The target was a 2Fe-2S ferredoxin-type domain-containing protein from the Terrabacteria group: MGKVTFLPSKKSVKARTGQTLVGVASSARVVIPQRCGGHASCLMCRVVVENGLLCPPTALEKRKLPEKDLANGIRLACQAKTTEKDCTVRIPESKLKSVVAAALERQRKENEDGM

The starting binder was a nanobody, numbered sequentially along its chain: QVQLVETGGGLVQPGGSLRLSCTASGFTFSKFHLRWVRQAPGKGLEWLSGITRDGSGPTYADSVKGRFTISRDNAKNTLYLQMNSLQPDDTAVYFCAAMSASILSDGGGYRHRNYWGQGTQVTVSS

The two are predicted to dock like this:
Amino acid sequence: MGKVTFLPSKKSVKARTGQTLVGVASSARVVIPQRCGGHASCLMCRVVVENGLLCPPTALEKRKLPEKDLANGIRLACQAKTTEKDCTVRIPESKLKSVVAAALERQRKENEDGM
Amino acid sequence: QVQLVETGGGLVQPGGSLRLSCTASGFTFSKFHLRWVRQAPGKGLEWLSGITRDGSGPTYADSVKGRFTISRDNAKNTLYLQMNSLQPDDTAVYFCAAMSASILSDGGGYRHRNYWGQGTQVTVSS
Repeated sequence: MGKVTFLPSKKSVKARTGQTLVGVASSARVVIPQRCGGHASCLMCRVVVENGLLCPPTALEKRKLPEKDLANGIRLACQAKTTEKDCTVRIPESKLKSVVAAALERQRKENEDGM
Repeated sequence: QVQLVETGGGLVQPGGSLRLSCTASGFTFSKFHLRWVRQAPGKGLEWLSGITRDGSGPTYADSVKGRFTISRDNAKNTLYLQMNSLQPDDTAVYFCAAMSASILSDGGGYRHRNYWGQGTQVTVSS
């Protein structure tokens, strides 16, 4: 089983292959906002994957996220699935949201780095 | 050996300027998006600026917009931050970071890589 570490909380949990990041976060008691029940329509579950290996982006992720955002590590936690390898996932904080979220939103069009 | 090394930090008076450099080795620099982040004493990390791998569309945090300019030179494997109109609030350790994400050659996975430098101290003191 691969270890999924969530930042900034530093909580981690071992996950079975093929679990969504939102499902893994729930088992680690880490909150990732979502309203759409995993249909990728609300885009509230955006996270930044900082290191490690995940399953390739789903068809829904490719449709909802520009290629530049995907290349910059942005994934939808309701869609992105684990492998047997470790990964580290950064959840945007609401207090720092104006800086990090604004950078991530701008980078969707330009493939720019965020935190 | 992957390495990012920041240089150009130091002591400067308020209103002064500094230019930071971040020299990379051990990875294909041109395939990475780059950013500057700082940490003031007793505070968390603050993202400052980012630049894409092709150099288009630099972005800035509101706190530094108009004063700081990010640029990259892929031929020299170097990222720059020009900092003007420095104030005491800009005192911090400044880090460069590099990120990429791409599908593995066998198509079986999607690899995320994120590298950080050790930081360089900038002190703005009257």

The site centred on the target's strand V48 to N51, the following loop G52 to P57, and a helix bearing A71 and N72. The nanobody engaged it mainly through CDR3, where Y110, H112 and N114 formed backbone hydrogen bonds with target L54, G52 and E50, respectively. This nanobody served as the initial working design. All structures and effects described here are computed predictions, plausible but not verified by experiment.

## Mutant 1

R35->H altered a CDR1 residue with no stable target contact, and G107->H a CDR3 glycine that grazed target P56. The pair was flagged for a large predicted loss of affinity. No reliable binding pose emerged, and the sparse original contacts did not explain why.

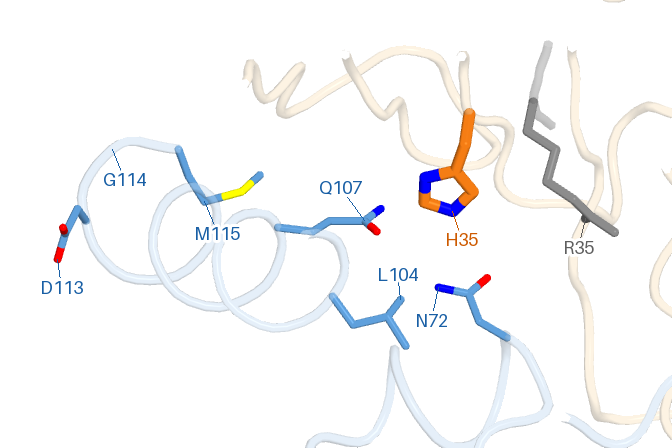
R35->H near target N72, G114 and M115, with the old side chain gray, the new one orange and target residues blue. Only one of the repeated predictions is pictured each time, with dashes for its possible hydrogen bonds; a bond that most other predictions lack is treated as absent in the text.

## Mutant 2

Y110->I replaced a ring resting on target P56 and P57, while N114->R replaced a residue bonded to target E50 and N51. The takeaway was that predicted binding deteriorated sharply. The complex could not be modelled confidently, perhaps because isoleucine lacks the flat aromatic face that suits prolines, or because arginine crowded the strand.

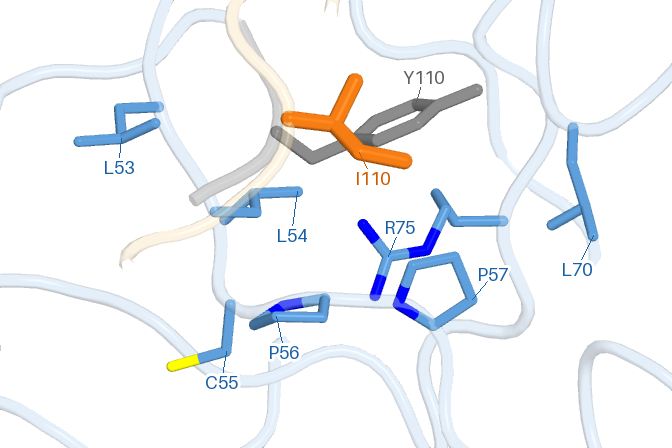
Y110->I beside target L54, P56 and P57.

## Mutant 3

R35->Y and T52->H changed CDR1 and CDR2 residues that made no persistent contact with the target. This mutant was expected to bind far worse. Its placement was uncertain; the new rings may have disturbed the nanobody's own packing, although the contacts offered no explanation.

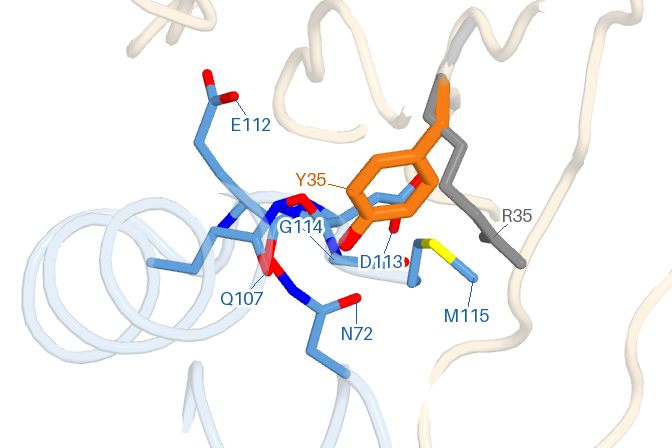
R35->Y laid onto the working design's pose, near target N72, G114 and M115.

## Mutant 4

G50->Y enlarged a CDR2 residue without steady contacts, and A101->Y a CDR3 residue that touched target A71 and bonded to its backbone. The prediction flagged a severe loss of affinity. No convincing pose remained, possibly because the close approach to the helix left little room for tyrosine.

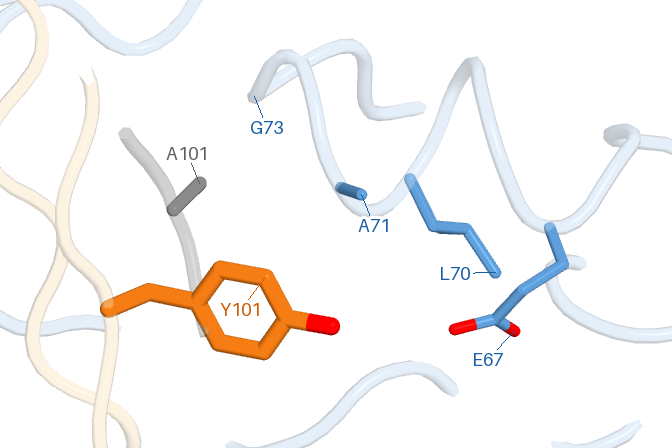
A101->Y beside target E67, L70 and A71.

## Mutant 5

H33->T shortened a CDR1 residue lying against target A71, and N114->S one paired with target E50. Here predicted binding improved, and both replacements entered the working design.

In a shifted pose, T33 hydrogen-bonded to target N72, and S114 kept the backbone pairing while adding bonds to the backbone and side chain of E50. Binder M99 reached target G73, although A101 lost its bond to target A71. Small hydroxyl side chains probably suited these polar partners, but their separate contributions were unresolved.

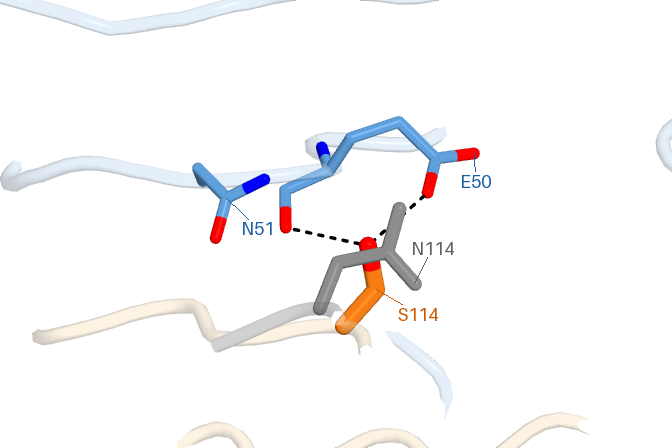
N114->S beside target E50 and N51.

## Mutant 6

M99->Y changed a CDR3 residue contacting target N72 and G73. H112->S removed a ring that lay against target V49, N51 and L54 and bonded to the G52 backbone. The mutant was predicted to bind much worse and had no dependable pose. Serine probably could not fill the histidine's space, though tyrosine may also have interfered.

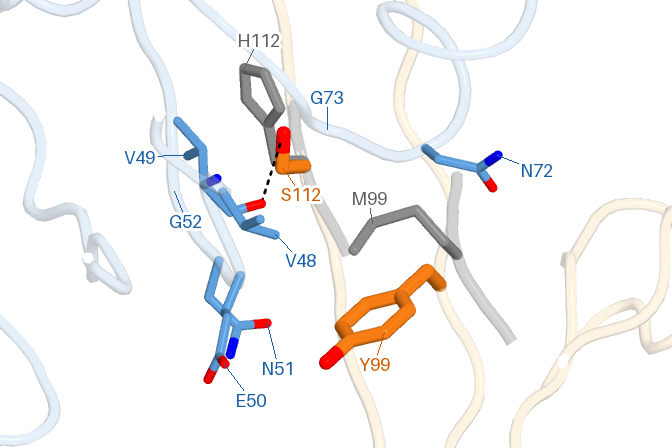
H112->S and M99->Y with target V49, G52, N72 and G73.

## Mutant 7

M99->D put a charge beside target N72 and G73, while H112->V put a branched aliphatic residue beside target V49 and G52. A large affinity loss was flagged computationally, with no credible complex. Partly burying aspartate may have been costly, and valine cannot form histidine's side-chain hydrogen bond.

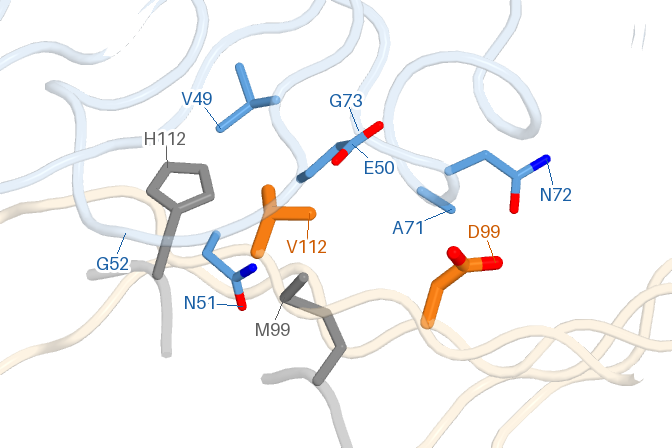
H112->V and M99->D with target V49, E50, G52 and N72.

## Mutant 8

S100->M lengthened a CDR3 residue that brushed target A71, and H112->R replaced the ring beside target V49 and L54. In sum, modelled binding deteriorated greatly. The pose was unresolved, plausibly because a long, charged arginine fitted that partly hydrophobic niche poorly.

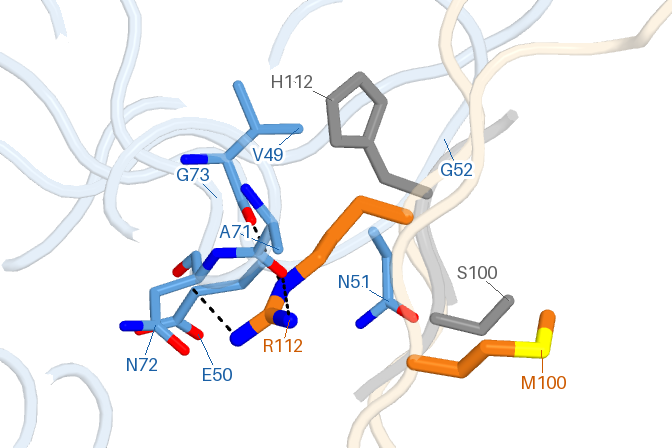
H112->R and S100->M with target V49, G52 and A71.

## Mutant 9

M99->L introduced branching beside target N72 and G73, and A101->G removed the methyl group touching target A71. The resulting nanobody was expected to bind far more weakly and could not be placed reliably. Leucine may have lacked the necessary reach, or glycine may have loosened CDR3.

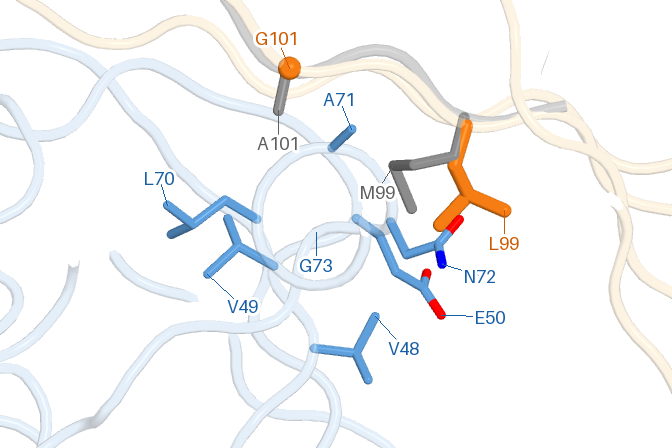
M99->L and A101->G with target A71, N72 and G73.

## Mutant 10

T33->Q replaced the hydrogen-bond partner of target N72, and R111->L a CDR3 residue resting on target L53. These were flagged for a predicted loss of affinity.

Q33 contacted target A71 instead of bonding to N72, whereas L111 still met L53. Binder S114 lost its bond to the target E50 side chain, although A101 regained its bond to A71. The forfeited side-chain hydrogen bonds seemed the likeliest cause.

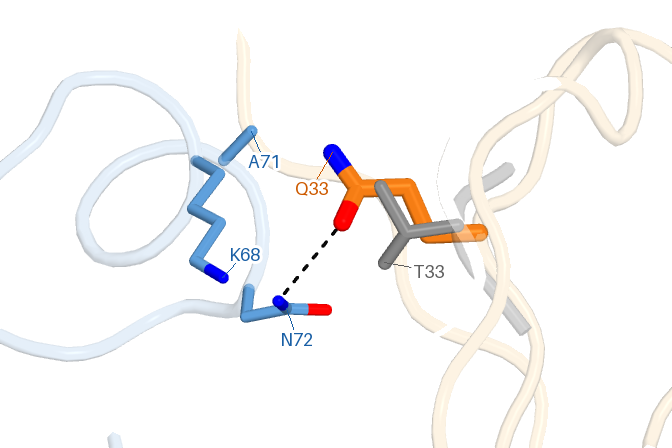
T33->Q near target K68, A71 and N72.

## Mutant 11

I103->L changed a CDR3 residue at the fringe of target P56, and R111->L again changed the neighbour of target L53. On balance, predicted binding held steady, and neither replacement was retained.

The pose moved, with L103 settling on target P56 and L111 remaining on L53. Binder S114 traded a hydrogen bond to target E50 for one to N51. This tolerance of L111 suggested that Q33 had been the greater liability in the preceding mutant.

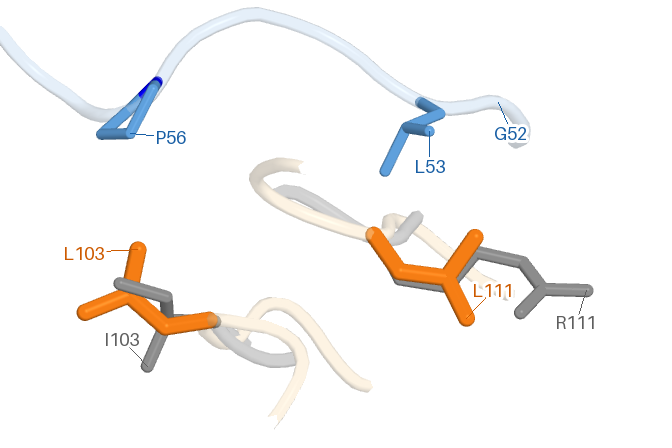
R111->L and I103->L with target G52, L53 and P56.

## Mutant 12

T52->D altered a CDR2 residue lacking stable contacts, and R113->L a CDR3 residue that skimmed target E50 and N51. This mutant was predicted to bind better and became the working design.

D52 only grazed target K68, and L113 stayed peripheral. Elsewhere, binder T33 packed against target A71 and N72, and R35 bonded to N72, while M99 left N72 and G73. Charge complementarity near K68 may have helped, but the benefit appeared largely indirect.

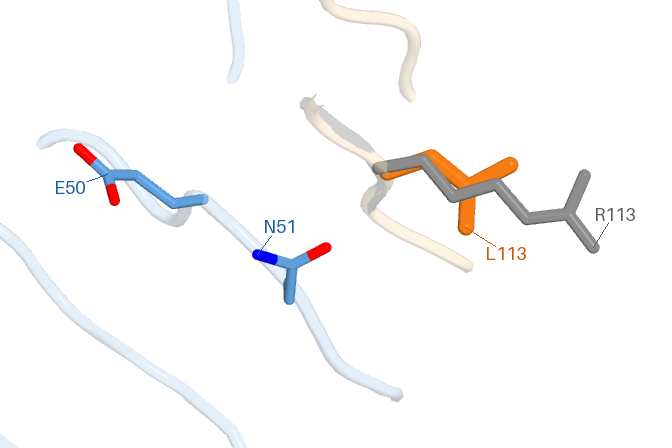
R113->L beside target E50 and N51.

## Mutant 13

T33->A removed the hydroxyl bonded to target N72, and H112->F exchanged the ring against target V49, N51 and L54. The calculation flagged a steep drop in affinity and gave no trustworthy pose. Both replacements removed hydrogen-bonding capacity, so either could have been responsible.

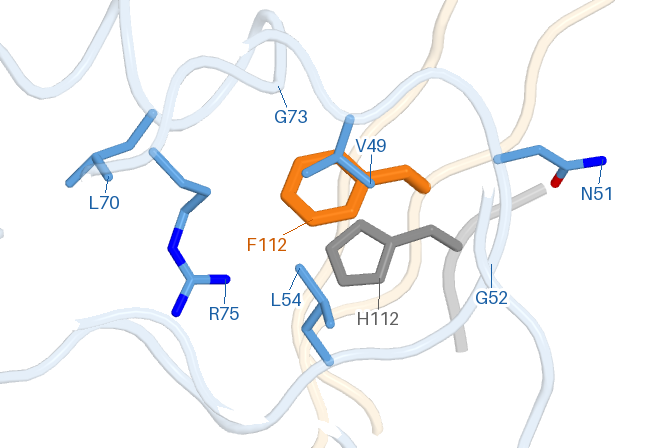
H112->F among target V49, N51, G52 and L54.

## Mutant 14

S100->T and R111->N changed residues in only glancing contact, the former with target A71 and the latter with G52 and L53. The conclusion was that predicted binding deteriorated severely. No well-defined complex formed, which such marginal contacts did not account for.

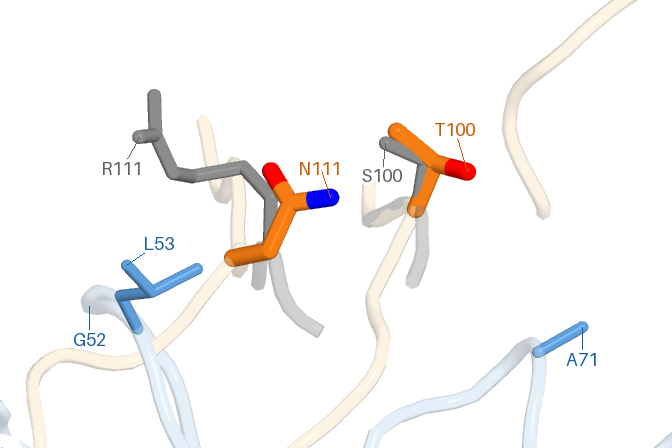
R111->N and S100->T laid onto the working design's pose, near target G52, L53 and A71.

## Mutant 15

R35->G removed a side chain now bonded to target N72, and Y110->P replaced the residue paired with target L54 and resting on P56 and P57. The mutant was computed to bind far worse, without a settled pose. Proline lacks both an amide hydrogen and an aromatic ring, so it probably disrupted pairing and packing; glycine may have added to the damage.

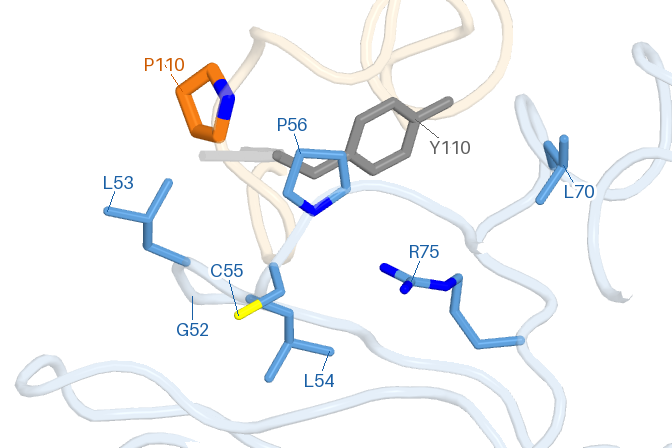
Y110->P laid onto the working design's pose, beside target L54 and P56.

## Mutant 16

M99->R changed a residue that by now lay against target V48 and E50, and S100->F one that lightly touched target A71. The pair was flagged for a predicted affinity gain and carried forward.

R99 formed a salt bridge with target E50, contacted V48 and N72, and bonded to the backbone of target G114, while F100 remained marginal. Binder V37 met target M115, I103 met P56, and A101 recovered its bond to A71, although R35 lost its bond to N72. Arginine plausibly combined methionine's unbranched reach with a complementary charge, but its effect was not isolated.

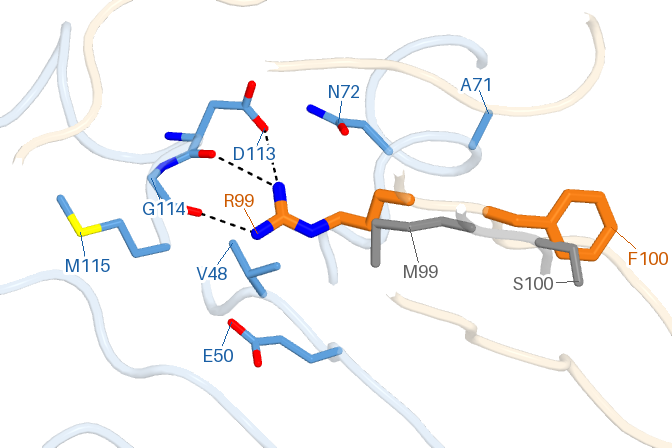
M99->R and S100->F with target V48, E50, A71, N72 and G114.

## Mutant 17

A101->K lengthened the residue held against target A71, and I103->M changed the one resting on target P56. Overall, predicted binding deteriorated drastically, and the pose became uncertain. Lysine may have crowded the helix, consistent with a preference for alanine at this position.

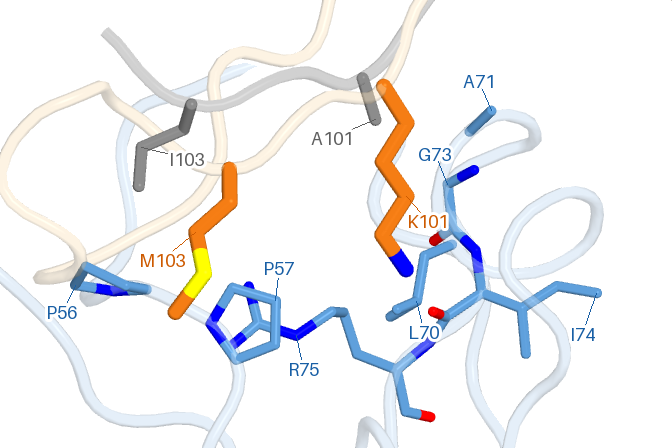
A101->K and I103->M laid onto the working design's pose, near target P56, L70 and A71.

## Mutant 18

D52->N neutralised a residue grazing target K68, and H112->V replaced the ring engaging target V49, N51, G52 and L54. This mutant was expected to bind worse and was not retained.

N52 made no lasting contact. V112 kept the backbone pairing with target G52 and touched V49, E50 and N51, but lost L54 and the side-chain bond to G52. Binder R53 lost its salt bridge to target E67, while R35 gained one to E50. Weakening at both helix and loop probably contributed. Because valine allowed a pose here, D99 may have mattered in mutant 7, although the backgrounds differed.

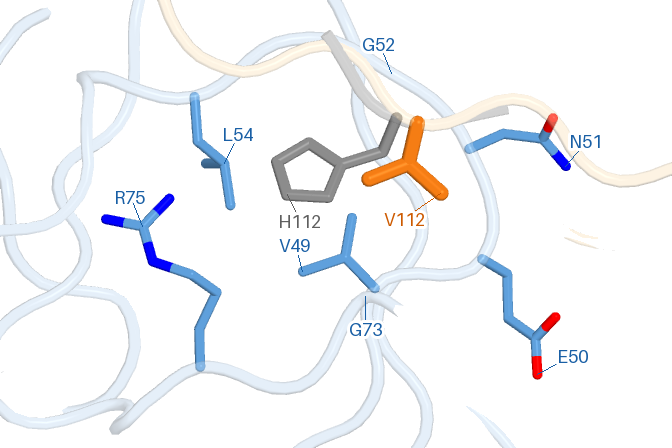
H112->V among target V49, E50, N51, G52 and L54.

## What the predictions favored

The best design was mutant 16, which carried H33->T, T52->D, M99->R, S100->F, R113->L and N114->S and was predicted to bind far better than the start: QVQLVETGGGLVQPGGSLRLSCTASGFTFSKFTLRWVRQAPGKGLEWLSGIDRDGSGPTYADSVKGRFTISRDNAKNTLYLQMNSLQPDDTAVYFCAARFASILSDGGGYRHLSYWGQGTQVTVSS

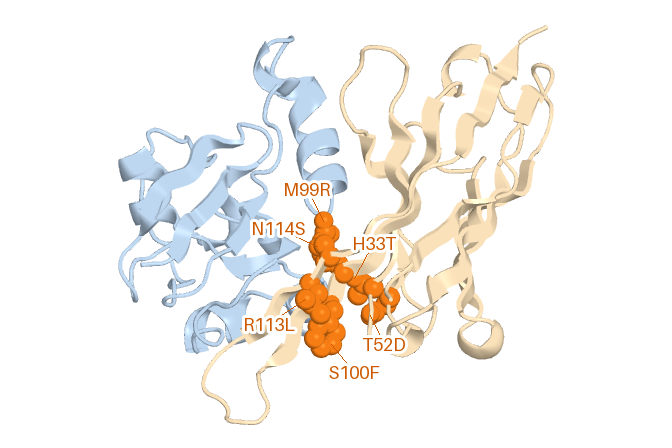
The final complex, with the target pale blue, the binder pale orange and side chains differing from the start as orange spheres.

The predictions favored a CDR3 whose backbone paired with target E50, G52 and L54. That segment was best served by a small hydroxyl at binder position 114, a histidine at 112 for both packing and hydrogen bonding, and a tyrosine at 110 over the target's prolines. Near the helix, they favored threonine at 33 for target N72, alanine at 101 against A71, and arginine at 53 opposite E67, possibly aided by aspartate at 52. A long, positive side chain at 99 complemented target E50, while framework V37, L45 and W47 provided a hydrophobic surface for target M115.

Predicted binding fell in every mutant that replaced binder R35, A101, Y110 or H112, whereas positions 100, 103, 111 and 113 accepted certain hydrophobic residues. Since replacements always came in pairs, these preferences for individual positions remained inferences.